Researcher: The target is the bacterial transcriptional regulator MraZ: MNFGELWGKMAPNGREISPIEVRLGFMGRYEVSVDQAGRVAIPTKFREILLQTYGEEGSHVVLAPIGPRIKVFPVPVWMERVESELMRLSRMNPLADQVFHLFYNKSVAQQLDSQSRVRIPSEMIEELGLGRKVFVTGQKDYMEIWPPEKWREAEEKFTANYEKTLAELFGGRPKQADA

The starting minibinder is: GLTPEEQRAYNALVKDLAKLLYSFVLSDDYDGTRRRAAALKAKLEAYRDVPEFDAIRDWLAQIQADLAKK

The predicted pose of the binder on its target:
Amino acid sequence: MNFGELWGKMAPNGREISPIEVRLGFMGRYEVSVDQAGRVAIPTKFREILLQTYGEEGSHVVLAPIGPRIKVFPVPVWMERVESELMRLSRMNPLADQVFHLFYNKSVAQQLDSQSRVRIPSEMIEELGLGRKVFVTGQKDYMEIWPPEKWREAEEKFTANYEKTLAELFGGRPKQADA
Amino acid sequence: GLTPEEQRAYNALVKDLAKLLYSFVLSDDYDGTRRRAAALKAKLEAYRDVPEFDAIRDWLAQIQADLAKK
């Protein structure tokens, strides 16, 4: 195989990711611009994981706003983690249809475009106060979109709570009485 | 039948239940979800003798039982 043929097989815009990277899933934090139409480009590494893990279904995601961020689920993950839990919880409850209607009004299904961008609805941008930059973060089998300042606040709160928890577990232990 | 005031409370409590379910399924903040569940339970006490609210109470009880496992 000549050099040109090898180069063409490696794809013009990226490198193959290892099987280990696919198994690790979405990891890391990437700063990405939000364009005028509300589109966010999925980081190249995350796009490759989506395609290798889910094939054509990897181009379909569900955006679910919760707290300060948007959770972005590949459709297969949404079905396994969210839909299955909703079906379990709604079994035999007469309010199921009414509550699901309210539940699904908050989430939206989207398809990645040919440039691997996801469109965030304008209502969701307004609700979360998204600016021109966001963090796209990995959570193994789903991604999150954060306003950067909210992500930093959440990280600071997590750090503070962790230190408080350690202090409570170890810092105030009663002195053991001698026998 | 519900009175008009009871119907408004019922509709608001169903919305609160939907928000609680959304938090339970999607949030990583289980303590916040437990606080939301407790607040909904407290609101339901005013209607403990109104059987039309049993479906809300039953689902809330199920969510609270699942939260205890978290």

Modeller: All structures and binding outcomes here are computed predictions, not measurements.

Researcher: Is the binder mutant L26F/W59F/Q62E going to bind worse?

Modeller: Yes, it is predicted to. F26, on helix 1, reaches further than leucine, adding the target's W78, V82 and F103. On helix 3, however, F59 loses tryptophan's hydrogen bond to the target's L89 backbone and much of its packing, while E62 still rests on L89. The swaps can't be judged separately, and the starting design remains the incumbent.

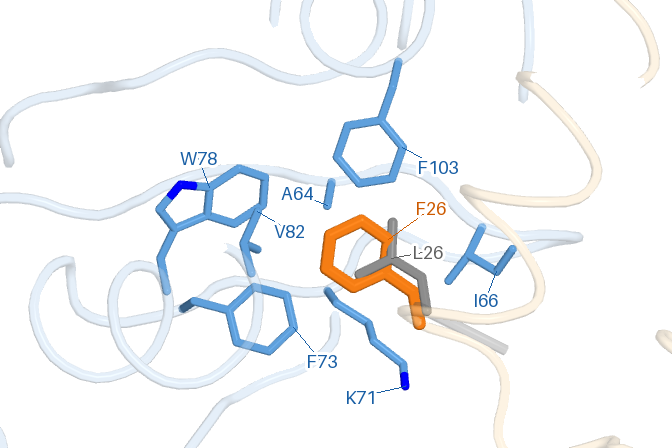
L26F near the target's W78, V82 and F103, with the old side chain gray, the new one orange and target residues blue. Dashes in these pictures mark polar contacts in a single prediction; the text follows the consensus of the predictions, so the two can differ.

Researcher: True or false: I56Y/Q62M would boost affinity.

Modeller: False; predicted affinity falls. These helix 3 positions keep their target partners, 56 against L95 and 62 against L89, so the contacts don't explain the loss.

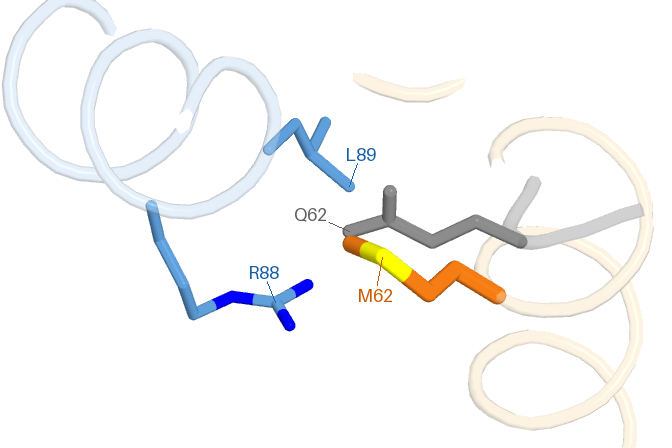
Q62M beside the target's R88 and L89.

Researcher: Does K19D/L26F/W59F reduce affinity?

Modeller: No, it raises it in the prediction, and this becomes the incumbent. On helix 1, K19 had no stable partner, whereas D19 forms a salt bridge with the target's K106. F26 again extends into the hydrophobic pocket and F59 again sheds contacts. Both were in the first mutant, so the difference lies in gaining D19, keeping Q62, or both.

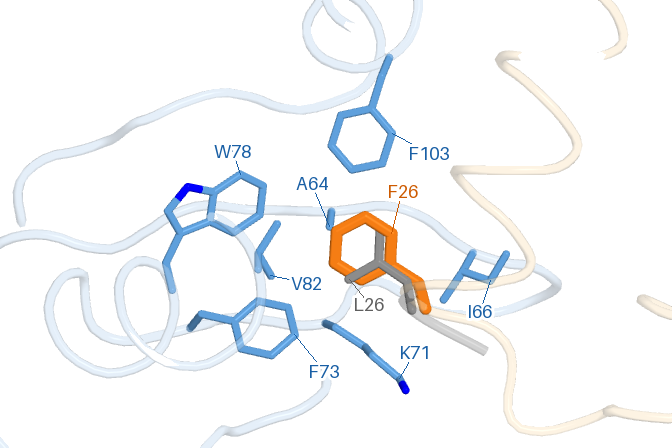
L26F among the target's F73, W78, V82 and F103.

Researcher: What would you expect F26M/A55I to do to binding?

Modeller: Probably weaken it. M26 touches the same target residues as phenylalanine, though a flexible chain may fit less snugly than a ring. On helix 3, I55 adds packing against the target's P94 but loses alanine's backbone hydrogen bond to N93. Either could be responsible.

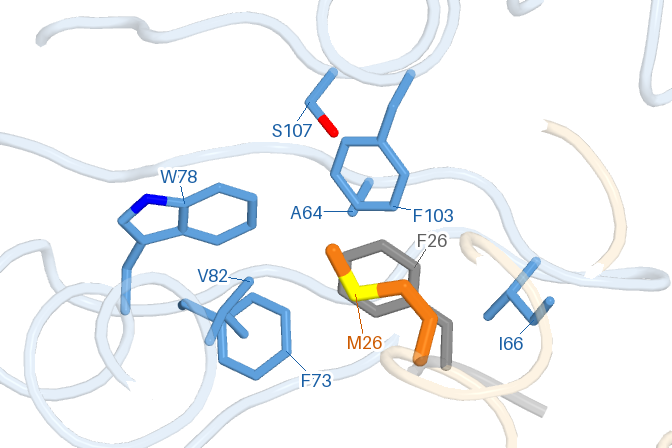
F26M with the target's F73, W78 and F103.

Researcher: Will Y22N/V25A bind worse than the incumbent?

Modeller: Yes, far worse, the model predicts. Both swaps shrink helix 1 side chains. N22 keeps the hydrogen bond to the target's P65 backbone but loses tyrosine's packing on P65, I66 and K106, and A25 no longer reaches the target's V82. That hydrogen bond seems insufficient without the surrounding bulk.

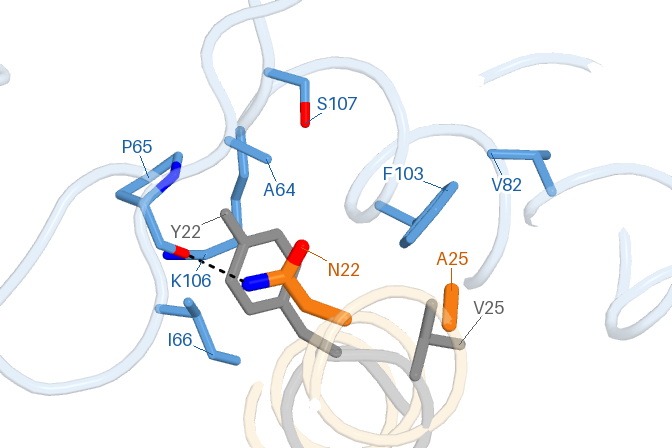
Y22N/V25A near the target's P65, I66, V82 and F103.

Researcher: True or false: D19Y/A55Q would raise affinity.

Modeller: False; computed affinity drops sharply. Y19 gives up the salt bridge to the target's K106 and finds no replacement. Q55, like isoleucine before it, gains the target's P94 but loses the backbone hydrogen bond to N93. Both losses plausibly matter.

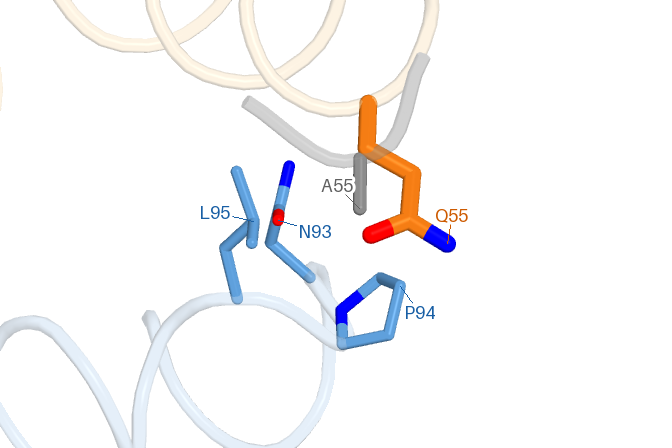
A55Q beside the target's N93, P94 and L95.

Researcher: Does S23L/D28W lower affinity?

Modeller: Yes, predicted affinity is far lower. L23 only grazes the target's I66, where serine had no lasting contact. In the loop after helix 1, W28 trades aspartate's salt bridges with the target's R69 and K71 for packing on Y142. Those basic residues probably favor an acid, even with the target's E144 nearby.

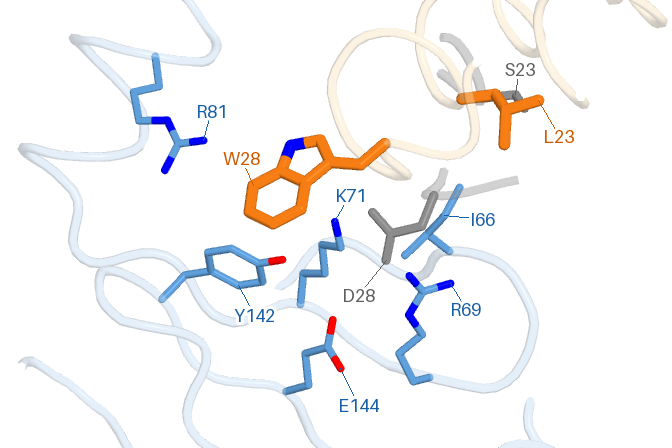
S23L/D28W near the target's I66, R69, K71 and Y142.

Researcher: What do you expect from D19L/L21V/Y22K?

Modeller: Much weaker predicted binding. The model can't place this mutant reliably, so I can only describe what is removed: D19's salt bridge, Y22's ring, and the leucine at 21 that nestles against the target's L86, V99, F100 and F103.

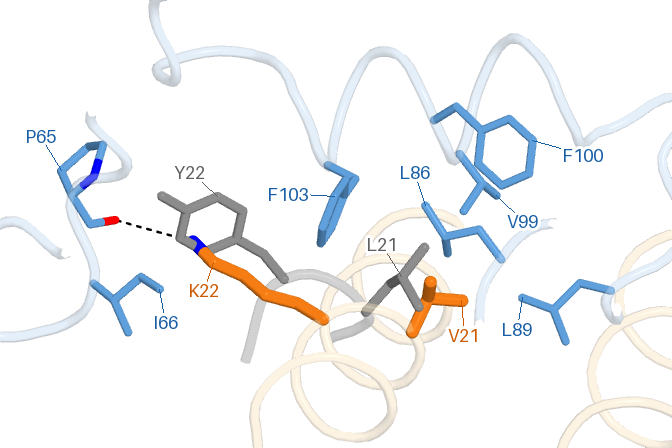
L21V/Y22K with the target's P65, I66, L86 and F103.

Researcher: Is F26R/I56L going to bind worse?

Modeller: Yes, far worse in the prediction, again without a dependable binding position. Arginine would put a charge into the target's oily pocket around F73, W78 and F103. That seems a likelier cause than the conservative swap facing the target's L95, but it is an inference.

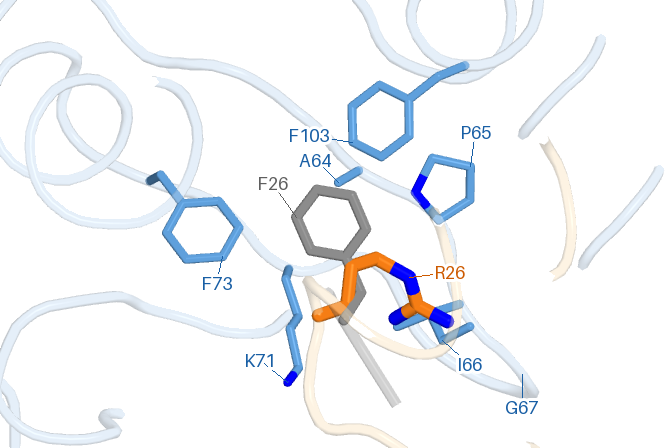
F26R laid onto the earlier design's pose, near the target's I66, F73 and F103.

Researcher: True or false: reverting with F26L/F59W would boost affinity.

Modeller: False; predicted affinity stays about level, and the incumbent stands. L26 withdraws from the target's W78, V82 and F103, while W59 regains its hydrogen bond to the L89 backbone and broader packing, so the two may offset each other. This mutant is simply the starting design plus K19D, which points to D19 as the source of the earlier gain.

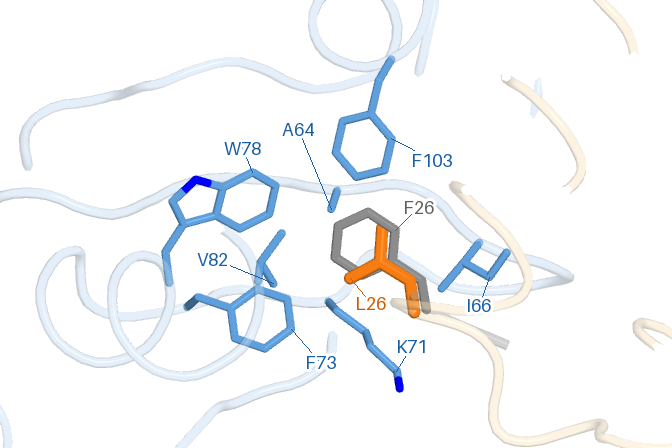
F26L with the target's I66, F73, W78 and F103.

Researcher: Does K15E/F24L reduce affinity?

Modeller: No, it is predicted to raise it, making this the new incumbent. Both helix 1 positions are peripheral before and after, 15 brushing the target's L102 and 24 its E85. Nearby, the binder's V14, L21 and V25 pick up the target's Q98, L89 and R81 respectively, while some packing on V99 disappears. The contacts offer no clear explanation.

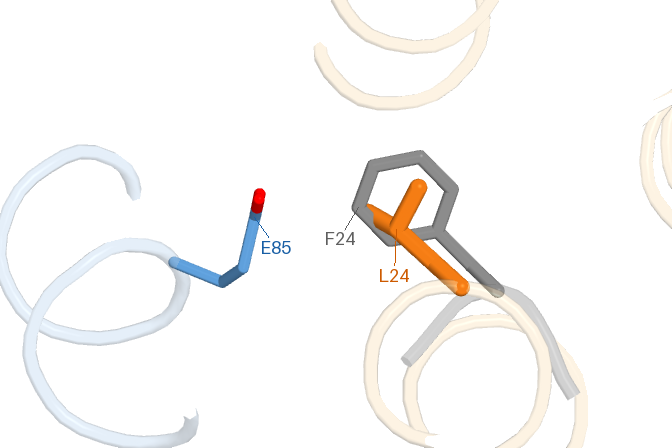
F24L beside the target's E85.

Researcher: What should Y10F/Q62E do to binding?

Modeller: Probably strengthen it, so both swaps carry forward. On helix 1, F10 settles against the target's L95, which tyrosine only skimmed; losing the hydroxyl may suit that nonpolar neighbor. E62 shifts from the target's L89 to S90 and hydrogen bonds to its backbone. Q62E lacked that bond in the first mutant, so its value may depend on context.

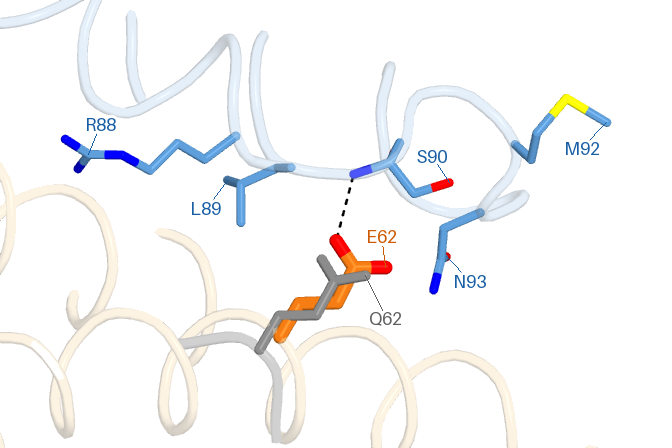
Q62E near the target's L89 and S90.

Researcher: Will N11D/A37G/K41H bind worse?

Modeller: No, about equally in the prediction, so the incumbent stays. Position 11 on helix 1 and positions 37 and 41 on helix 2 make no stable target contact in either form, which probably explains it.

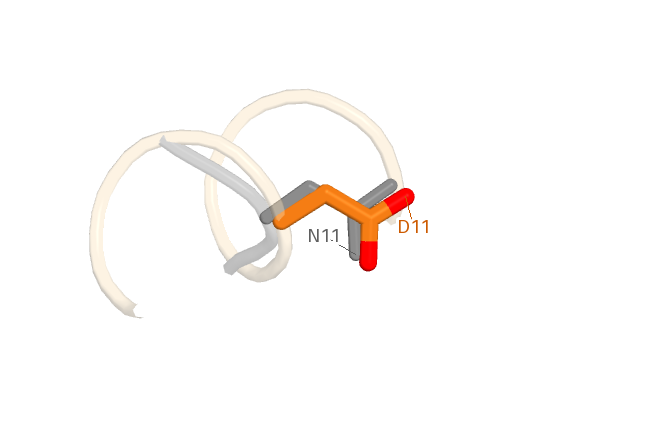
N11D, with no target residue close enough to draw.

Researcher: True or false: Y22H/F26L would improve affinity.

Modeller: False; modelled affinity goes down. H22 preserves the hydrogen bond to the target's P65 backbone but loses packing on A64 and P65, and L26 no longer reaches the target's W78 or V82. Leucine was tolerated earlier alongside W59, so I suspect histidine, though neither swap is isolated.

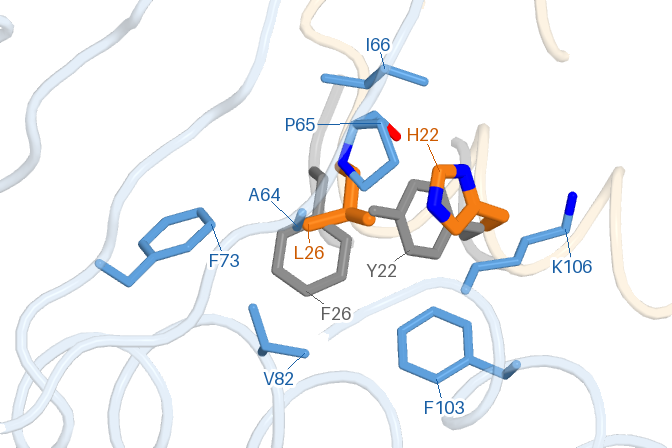
Y22H/F26L among the target's A64, P65, V82 and F103.

Researcher: Does V14W/S27Y/F59Q reduce affinity?

Modeller: Yes, greatly, by the model's estimate, and no trustworthy complex emerges. Large rings replace the binder's V14, against the target's L95 and Q98, and its loop residue S27, against I66. Polar glutamine replaces the ring lying on the target's L89, A96 and V99. Crowding and lost hydrophobic packing are both plausible.

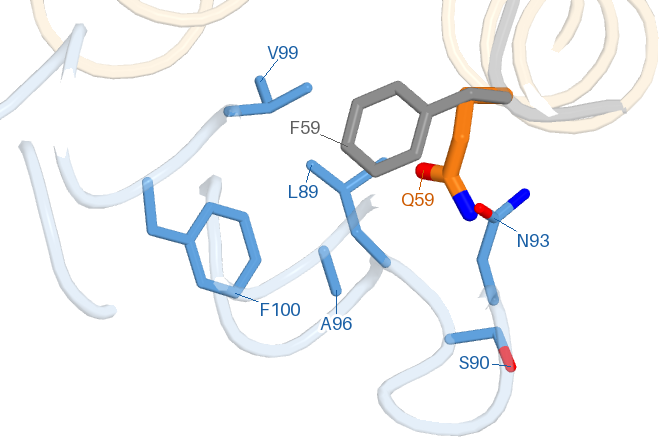
F59Q laid onto the earlier design's pose, near the target's L89, A96 and V99.

Researcher: What would you expect of S23N/R34K/A37G?

Modeller: Probably no real change in binding, so the incumbent remains. N23 skims the target's I66 just as serine does, and the helix 2 positions have no steady target partners either way.

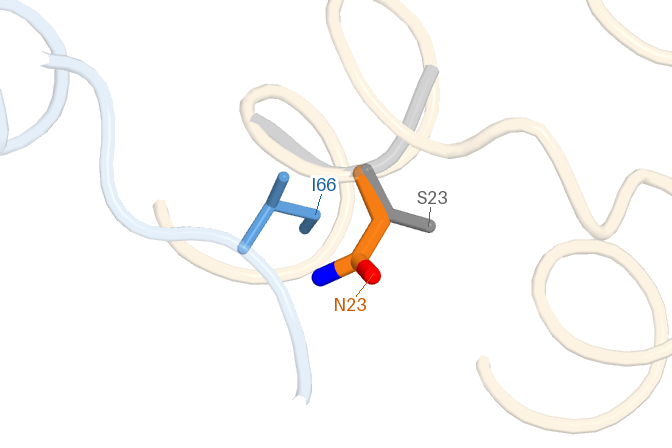
S23N beside the target's I66.

Researcher: Which design is best overall?

Modeller: The one carrying Y10F/K15E/K19D/F24L/L26F/W59F/Q62E. It is predicted to bind far better than the start, with a confidently modelled interface: GLTPEEQRAFNALVEDLADLLYSLVFSDDYDGTRRRAAALKAKLEAYRDVPEFDAIRDFLAEIQADLAKK

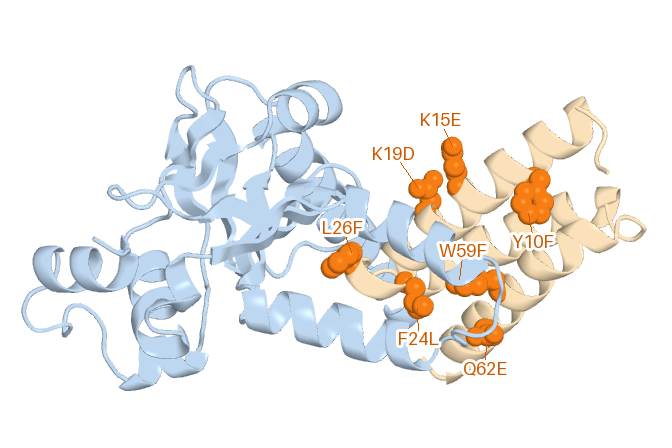
The final complex, with the target pale blue, the binder pale orange and side chains that differ from the start as orange spheres.

Researcher: What does this target want from a binder?

Modeller: The predictions favor a hydrophobic face on helix 1: leucine at 21, tyrosine at 22 and valine at 25 around the target's F103, with phenylalanine or leucine at 26 by F73. Acids suit binder positions 19 and 28, opposite the target's K106 and K71, and D19 has the clearest individual support.

On helix 3, they favor alanine at 55 beside the target's N93 and phenylalanine or tryptophan at 59 over L89 and V99. The binder's F10 and E62 help as a pair, as do E15 and L24, while the helix 2 swaps tried matter little.

They argue against shrinking 22 and 25, putting a charge at 26, enlarging 55, making 59 polar or removing either acid, although each of those warnings comes from mutants with several swaps.